Q: The target is Hcp, the type VI secretion system needle protein from Gilvibacter: MFGQDMPADSVKFPDDFFGRYTGMLTIDNGSNVQEIEMSFELSVTDTLGVYNYVLGYQGQAPREYLLKTVDAVKGLYQVDEQNDIVLDARLVGQTLISIFEVQGNLITTREEFFTDGRMIFEITMVQTDKPEISGGTSEEIPEVKSYPVRVVQRAYLTRRD

The starting binder is a nanobody, numbered sequentially along its chain: QVQLQESGGGLVQAGGSLRLSCAASGSTIKKLQVGWYRQAPGKQREFVAISTARGNKYAGSVKGRFTISRDNAKNTVYLQMNSLEPEDTAVYYCNVVPAFLSYWGQGTQVTVSA

Folding the sequences together gives this model.
């Protein structure tokens, strides 16, 4: 007999998530909330293990990056901006996560994919030169640097073919 | 931090030419995607042209008339605008987008009279 059941949580990344996803991006900087149209595309290239990773923001030319496989078993990937910037990424379950620092900003990006054709896109930004320091008052209380969240961007996107 | 300053706008008759400049300071932009955008009164900001490491791209409405170029020694990007039409009237902005950041200049006014 040919064929098999796939459990709801048994997926292949990125193969099960190829497509163009669209929706509204909310940008919250603590003082203002802005909404703009957004798209995200994940699609094949001619090169095995290399995929199109395309960000679209309302009124802007798309940002055409590549998603490159480093070690699929360990969930290790890279987002290559094709301008000498390469961002490490890790797939945990169905969420691709990157953390990187650029020009005084520590940025976390998350793309959470669902088998029903939805995804959540999220960016969190903090300023690396402005921690709030606490603790360090005794041997048992370690010093902690806490970074106030400056910006959160979040979009609930739906795949459109 | 990158700071962008546009210049070269002004009043021009239809059919004329202008060259816009986007001078960057605070960081080099030679390998960054640099875009030109424009906003007419009462309209949303729209794409005009981009320069990337992989090449240049243009909006259909300006293709053949506008040319983006770079002078990396001066850390500057240009938009040469030829055969200007009244529909090109707008405030023109340059933009760079390194690593999920987005930097914009303050804009330069271009006015094309009939």
């Amino acid at each position: 007999m040919f064929g098999q059941d796939m459990p709801a949580d048994s997926v292949k990344f990125p193969d099960d998530f190829f497509g163009r996803y669209t929706g509204m991006l909310t940008i919250d900087n603590g003082s203002n909330v802005q909404e703009i149209e957004m798209s995200f595309e994940l699609s094949v290239t001619d090169t095995l293990g290399v995929y199109n990773y395309v960000l679209g923001y309302q009124g802007q030319a798309p940002r055409e990056y590549l998603l490159k496989t480093v070690d699929a078993v360990k969930g290790l990937y890279q987002v290559d901006e094709q301008n000498d910037i390469v961002l490490d990424a890790r797939l945990v379950g169905q969420t691709l996560i990157s953390i990187f620092e650029v020009q005084g900003n520590l940025i976390t990006t998350r793309e959470e994919f669902f088998t029903d054709g939805r995804m959540i896109f999220e960016i969190t930004m903090v300023q690396t030169d402005k921690p709030e320091i606490s603790g360090g008052t005794s041997e048992e209380i370690p010093e902690v640097k806490s970074y106030p969240v400056r910006v959160v961007q979040r979009a609930y996107l739906t795949r459109r073919d | 931090q990158v700071q962008l300053q546009e210049s070269g706008g002004g009043l021009v008759q239809a059919g004329g030419s202008l060259r816009l400049s986007c001078a960057a300071s605070g960081s080099t932009i030679k390998k960054l995607q640099v875009g030109w955008y424009r906003q007419a009164p009462g309209k949303q900001r729209e794409f005009v042209a981009i320069s990337t490491a992989r090449g240049n791209k243009y909006a259909g409405s300006v293709k053949g008339r506008f040319t983006i170029s770079r002078d990396n020694a001066k850390n500057t990007v240009y938009l040469q605008m030829n055969s200007l039409e009244p529909e090109d009237t707008a405030v023109y902005y340059c933009n760079v987008v390194p690593a999920f950041l987005s930097y914009w200049g303050q804009g330069t006014q271009v006015t094309v009279s009939a």

Where do they meet?

A: The binder's CDR3 loop lies against the target's strands, with binder Phe100 among hydrophobic side chains and Leu101 beside it. Its framework rests on the target loop from Gly59 to Ala61, while CDR1 and CDR2 reach polar residues such as the target's Glu64, Asp84 and Gln103. All structures and binding effects here are computed predictions rather than laboratory measurements.

Q: The first trial is Ser102→Phe in CDR3, where the serine only grazes the target's Arg63. What happens?

A: The variant is a far poorer predicted binder than the start, which remains the current lead. No reliable binding pose emerges. A residue with little contact may still have little room, and an aromatic ring probably crowds this spot.

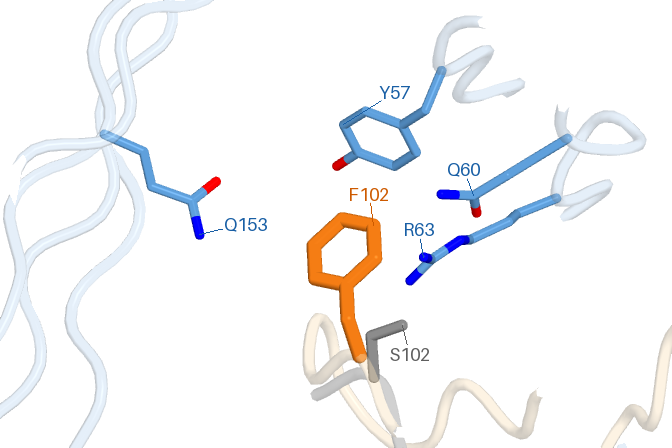
Ser102→Phe near the target's Tyr57, Gln60, Arg63 and Gln153, with the old side chain gray, the new one orange and target residues blue. Each close-up shows one of several predicted models, with close polar atoms joined by dashes; the text follows the consensus of the predictions, so the two can differ.

Q: What about Lys57→Leu in CDR2? The lysine forms a salt bridge with the target's Glu64.

A: That gives a poorer predicted binder, so it is dropped. Leucine makes no consistent contact with the target. It cannot pair with a carboxylate, and the missing charge is the likely cost.

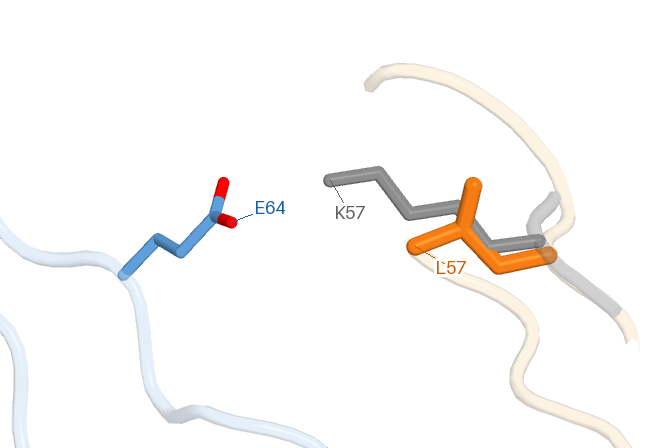
Lys57→Leu beside the target's Glu64.

Q: Next come Phe100→Pro, Leu101→Ile and Tyr103→Leu together. Binder Phe100 packs against the target's Leu55, Tyr65, Leu87, Phe100, Thr109, Phe121 and Ile123. Leu101 touches the target's Val102, Ile107 and Met125, and Tyr103 hydrogen-bonds to its Gln103.

A: This is a far poorer predicted binder, with no dependable pose, and the lead is unchanged. Proline is the main suspect, since it would leave the hydrophobic pocket largely empty and constrain the loop's backbone, but the trial cannot separate the three changes.

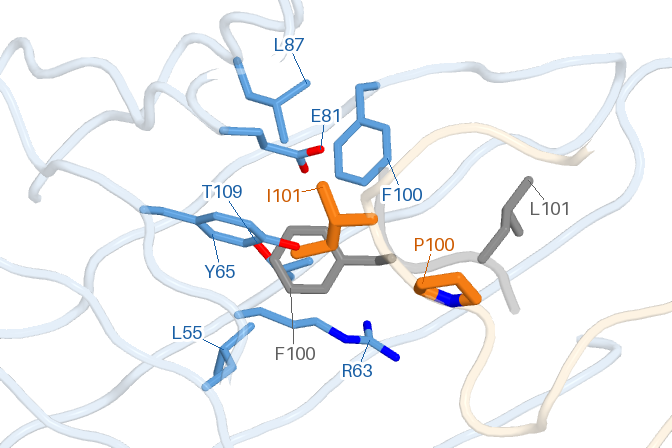
Phe100→Pro and Leu101→Ile with the target's Leu55, Arg63, Tyr65, Glu81, Leu87, Phe100 and Thr109.

Q: How do Ser27→Ala in CDR1, Ala53→Met in CDR2 and Val97→Ser in CDR3 fare? On the target, Ser27 hydrogen-bonds to Gln103, Ala53 brushes Gln82, and Val97 rests against Arg63.

A: They make a better predicted binder, and all three enter the current lead. Ser97 keeps the packing on the target's Arg63 and adds a hydrogen bond to it, while Met53 reaches the target's Asn83. At the target's Gln103, Ala27 barely makes contact and Tyr103 loses its hydrogen bond, but Leu101 now packs there. The new contacts plausibly outweigh the losses, though no single change can take the credit.

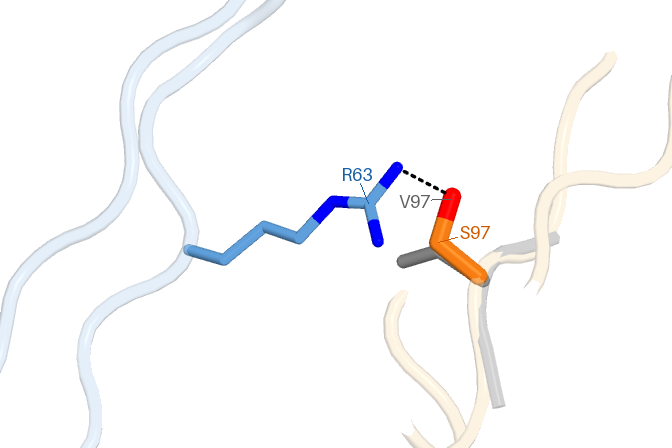
Val97→Ser beside the target's Arg63.

Q: Now consider Arg54→Thr, Phe100→Val and Ser102→Asn. In the current lead, Arg54 of CDR2 pairs with the target's Glu64 and lies against Gln82. Binder Phe100 fills its pocket, now touching the target's Tyr53 too, and Ser102 skims the target's Gln60 and Arg63.

A: The result is a far poorer predicted binder that cannot be placed with confidence, so none is kept. Valine is hydrophobic but probably too short for the pocket. The loss of charge at 54 or the larger residue at 102 could also contribute.

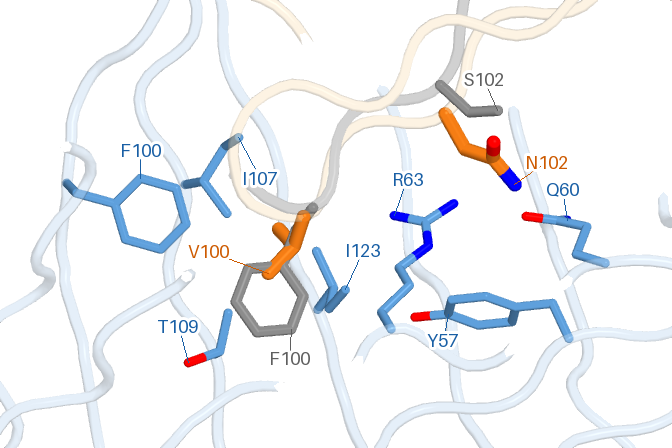
Phe100→Val and Ser102→Asn with the target's Tyr57, Gln60, Arg63, Phe100, Ile107, Thr109 and Ile123.

Q: And Ser97→Gln alone? The serine both packs against the target's Arg63 and hydrogen-bonds to it.

A: With glutamine the design is a poorer predicted binder, and serine stays. Gln97 keeps both interactions and adds a hydrogen bond to the target's Gln60, but Met53 loses touch with the target's Asn83. The longer side chain may shift how the binder sits, so an extra hydrogen bond need not be a net gain.

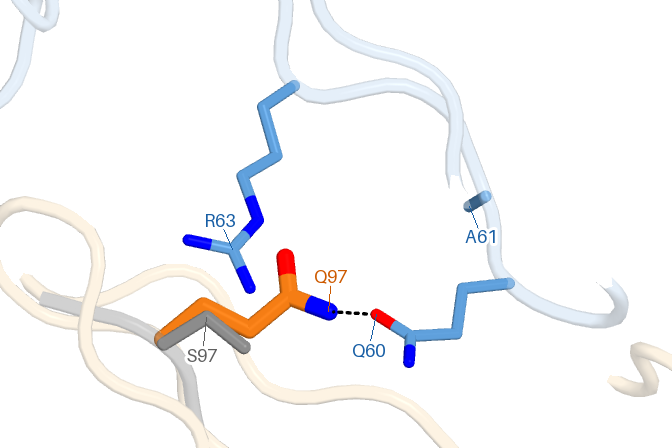
Ser97→Gln with the target's Gln60, Ala61 and Arg63.

Q: What does Phe100→Tyr do to the binder? That ring sits in the pocket lined by the target's Tyr53, Leu55, Leu87, Phe121 and their neighbors.

A: It yields a better predicted binder and joins the current lead. Tyr100 retains the ring's packing and gains a hydrogen bond to the target's Tyr53, although binder Ala99 loses contact with the target's Phe100. Burying a hydroxyl is usually costly unless it finds a partner, and here Tyr53 appears to supply one.

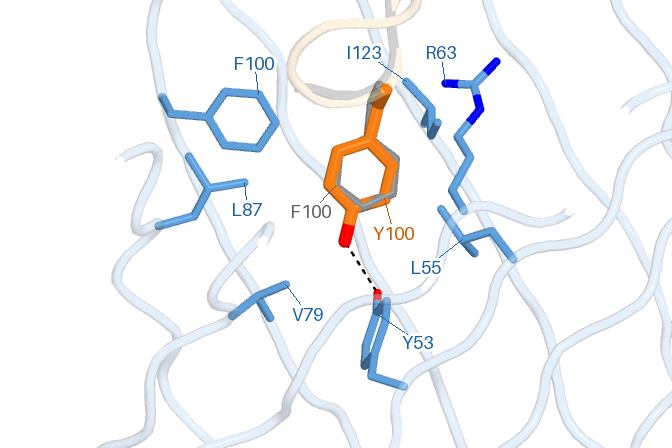
Phe100→Tyr among the target's Tyr53, Leu55, Arg63, Val79, Leu87, Phe100 and Ile123.

Q: The next trial pairs Leu32→Met in CDR1 with Ser97→Ala. Leu32 lightly touches the target's Asn83 and Ile85, and in this lead Ser97 packs on the target's Arg63 without the hydrogen bond.

A: The pair gives about as good a predicted binder as the current lead, and is not carried forward. Met32 only grazes Asn83, and Ala97 still rests on Arg63. Given the glutamine result, small size may matter more at 97 than a hydroxyl does.

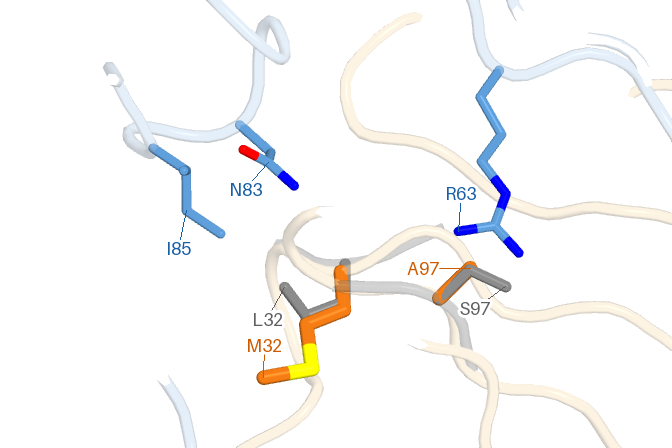
Ser97→Ala and Leu32→Met with the target's Arg63, Asn83 and Ile85.

Q: What of Pro98→Phe with Ala99→Ser, both in CDR3? Pro98 scarcely reaches the target's Glu81 and Ile85. Ala99 lies against the target's Val102, with a backbone hydrogen bond to Glu81.

A: This design is a better predicted binder and becomes the current lead. Phe98 spreads over the target's Ile85, Val102 and Gln103, while Ser99 keeps alanine's contacts and adds a side-chain hydrogen bond to Glu81. Binder Gly26 gains a backbone hydrogen bond to Gln103, and Tyr100 loses contact with the target's Tyr65. A ring covering hydrophobic surface and a hydroxyl meeting a carboxylate both make chemical sense, but their shares are unknown.

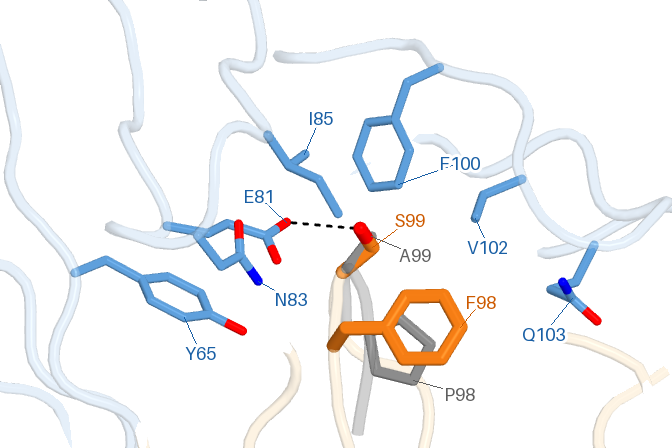
Ala99→Ser and Pro98→Phe with the target's Tyr65, Glu81, Asn83, Ile85, Phe100, Val102 and Gln103.

Q: How about Leu101→Ile by itself? The leucine packs against the target's Val102, Gln103, Ile107 and Met125, and its backbone hydrogen-bonds to Arg63.

A: It is neither a better nor a poorer predicted binder to any clear degree, so leucine remains. Ile101 keeps the backbone bond but loses the packing, while Tyr100 regains the target's Tyr65. The contacts do not fully explain why that loss costs so little.

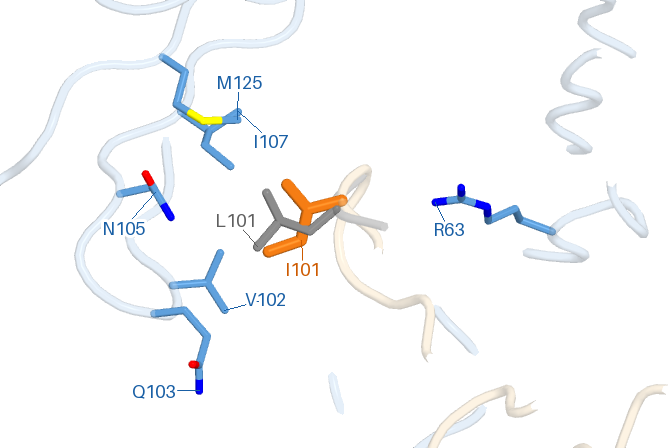
Leu101→Ile with the target's Arg63, Val102, Gln103, Asn105, Ile107 and Met125.

Q: Then there are Tyr100→Asn, Leu101→Trp and Ser102→Asn. Tyr100 occupies the pocket and bonds to the target's Tyr53, Leu101 covers the adjacent hydrophobic patch, and Ser102 is just within reach of the target's Gln60 and Arg63.

A: Together they make a far poorer predicted binder with no trustworthy pose, and they are discarded. Asparagine at 100 offers a small polar group to a largely hydrophobic pocket, and the other two changes add bulk. Any of these could be responsible.

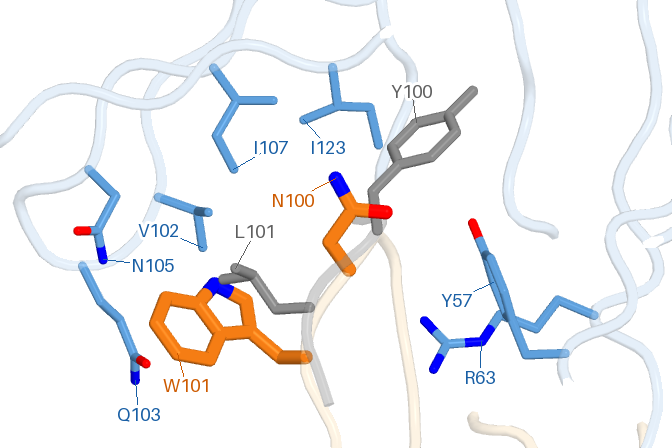
Tyr100→Asn and Leu101→Trp with the target's Tyr57, Arg63, Val102, Gln103, Asn105, Ile107 and Ile123.

Q: What happens with Arg54→Lys? The arginine has a salt bridge to the target's Glu64 and packs on Gln82.

A: The variant is a comparable predicted binder, and the current lead keeps arginine. Lys54 lacks the salt bridge and merely brushes Gln82. Perhaps this particular bridge adds little, or a positive charge nearby is enough.

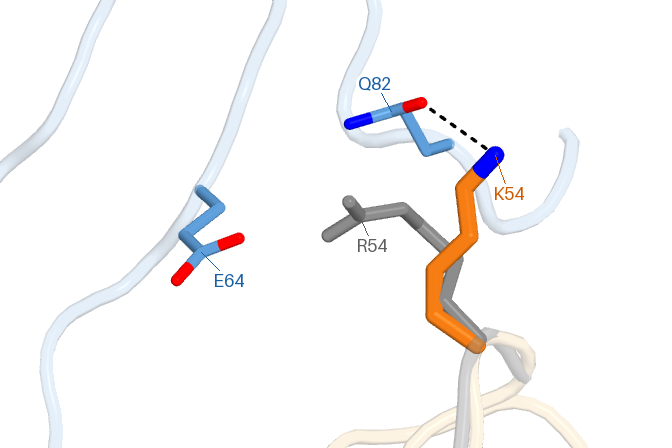
Arg54→Lys with the target's Glu64 and Gln82.

Q: Take Leu32→Val, Phe98→Leu and Tyr103→Phe. Leu32 grazes the target's Asn83, Phe98 covers its Ile85, Val102 and Gln103, and Tyr103 has only faint contact with that glutamine.

A: The combination is a poorer predicted binder and is set aside. Val32 stays marginal, and Leu98 holds Ile85 and Val102 but falls short of Gln103. Binder Phe103 now packs on Gln103 while Leu101 no longer does, and Tyr100 recovers the target's Tyr65. Reduced coverage at 98 is a plausible cause, though it is not isolated.

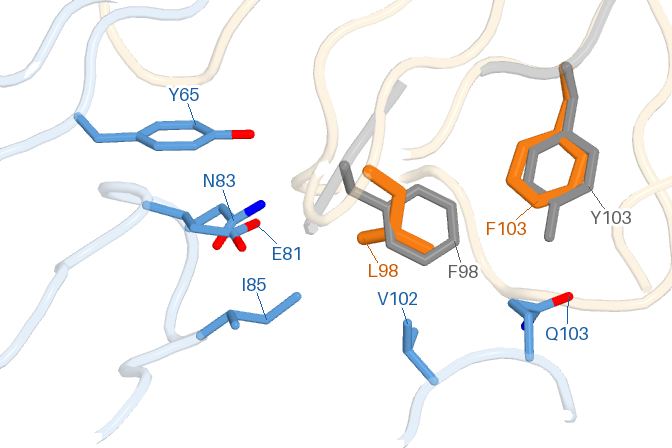
Phe98→Leu and Tyr103→Phe with the target's Tyr65, Glu81, Asn83, Ile85, Val102 and Gln103.

Q: And Ala27→Leu, Ser102→Thr and Tyr103→Leu? All the old residues touch the target lightly, Ala27 and Tyr103 at its Gln103, and Ser102 at its Gln60 and Arg63.

A: A poorer predicted binder results, so the current lead stands. The pose shifts: Leu27 meets the target's Met125, Leu103 meets its Val151, and Thr102 packs on its Tyr57 and makes a backbone hydrogen bond to its Gln153. Binder Val2 also picks up the target's Asn29 and Val151. However, Lys31 loses its packing and salt bridge with the target's Asp84, and Gly26 loses its bond to Gln103. The new contacts apparently fail to repay those given up.

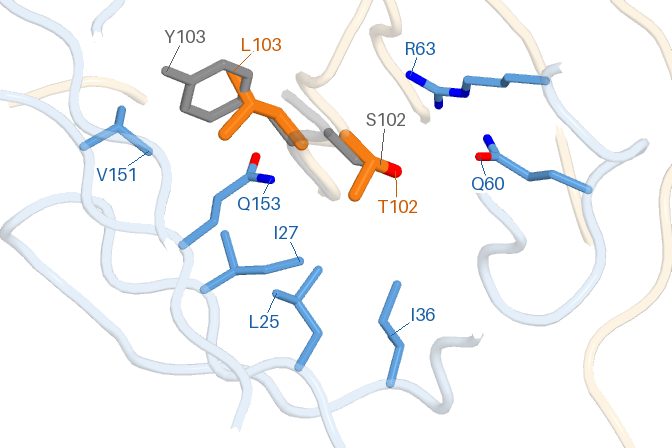
Ser102→Thr and Tyr103→Leu, with the old binder laid onto the new pose, near the target's Leu25, Ile27, Ile36, Gln60, Arg63, Val151 and Gln153.

Q: What about Ser99→Tyr? The serine hydrogen-bonds to the target's Glu81 through both backbone and side chain, and packs on its Val102.

A: It is a far poorer predicted binder and is not kept. Tyr99 packs against the target's Tyr65, Val79, Glu81, Ile85 and Leu87, and forms hydrogen bonds to Arg63, Tyr65 and nearby target backbone. Binder Lys31 and Ser102 gain hydrogen bonds as well. Yet Tyr100 loses the target's Leu87, Phe98 loses its Gln103, and Gln33 loses a bond to the backbone of its Pro62. The ring may compete with Tyr100 for space, although the contacts alone do not explain so large a drop.

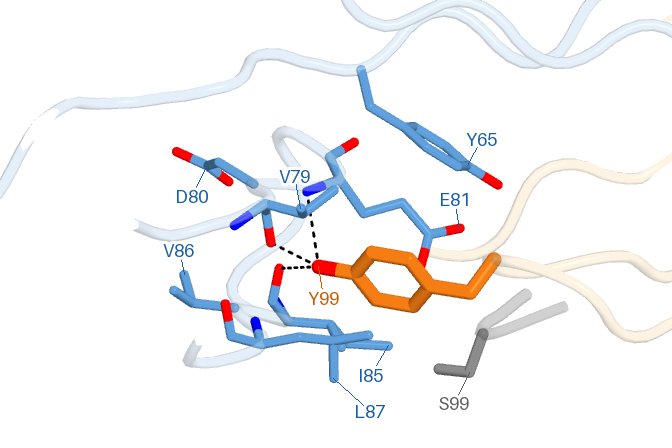
Ser99→Tyr with the target's Tyr65, Val79, Asp80, Glu81, Ile85, Val86 and Leu87.

Q: Which design is best overall?

A: The one carrying Ser27→Ala, Ala53→Met, Val97→Ser, Pro98→Phe, Ala99→Ser and Phe100→Tyr. It is a far better predicted binder than the start, with a confidently modelled interface: QVQLQESGGGLVQAGGSLRLSCAASGATIKKLQVGWYRQAPGKQREFVAISTMRGNKYAGSVKGRFTISRDNAKNTVYLQMNSLEPEDTAVYYCNVSFSYLSYWGQGTQVTVSA

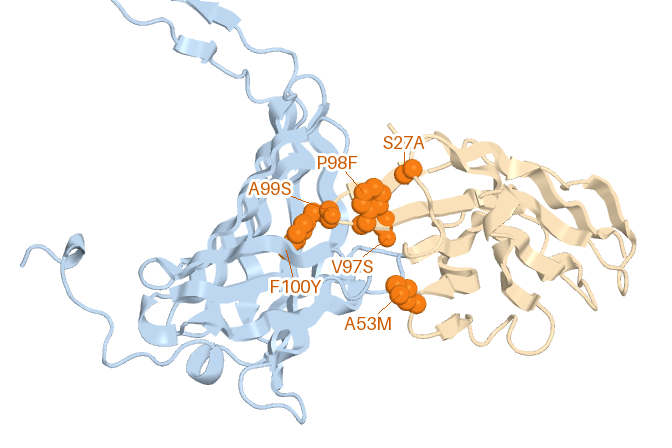
The whole final complex, with the target pale blue, the binder pale orange and side chains that differ from the start as orange spheres.

Q: So what does this target want from a binder?

A: The predictions favor an interface built on CDR3. Binder position 100 suits an aromatic ring in the hydrophobic pocket, preferably tyrosine, which can bond to the target's Tyr53. The best design flanks it with small residues at 97 and 99, facing the target's Arg63 and Glu81, phenylalanine at 98 over its Ile85 and Val102, and leucine at 101, where isoleucine is also tolerated.

Around that core, binder Lys31 pairs with the target's Asp84, Met53 touches its Asn83, and Tyr37, Phe47, Ile50 and Trp104 hold its Gly59 to Ala61 loop. Arginine or lysine serves near the target's Glu64 at position 54. Lysine is favored over leucine at 57, though its early salt bridge is absent from the final model.

The predictions argue against bulky rings at 99 or 102 and against glutamine at 97. Every variant lacking a ring at 100 also fares far worse, albeit always alongside other changes. Added contacts appear to help most when they leave the existing fit intact.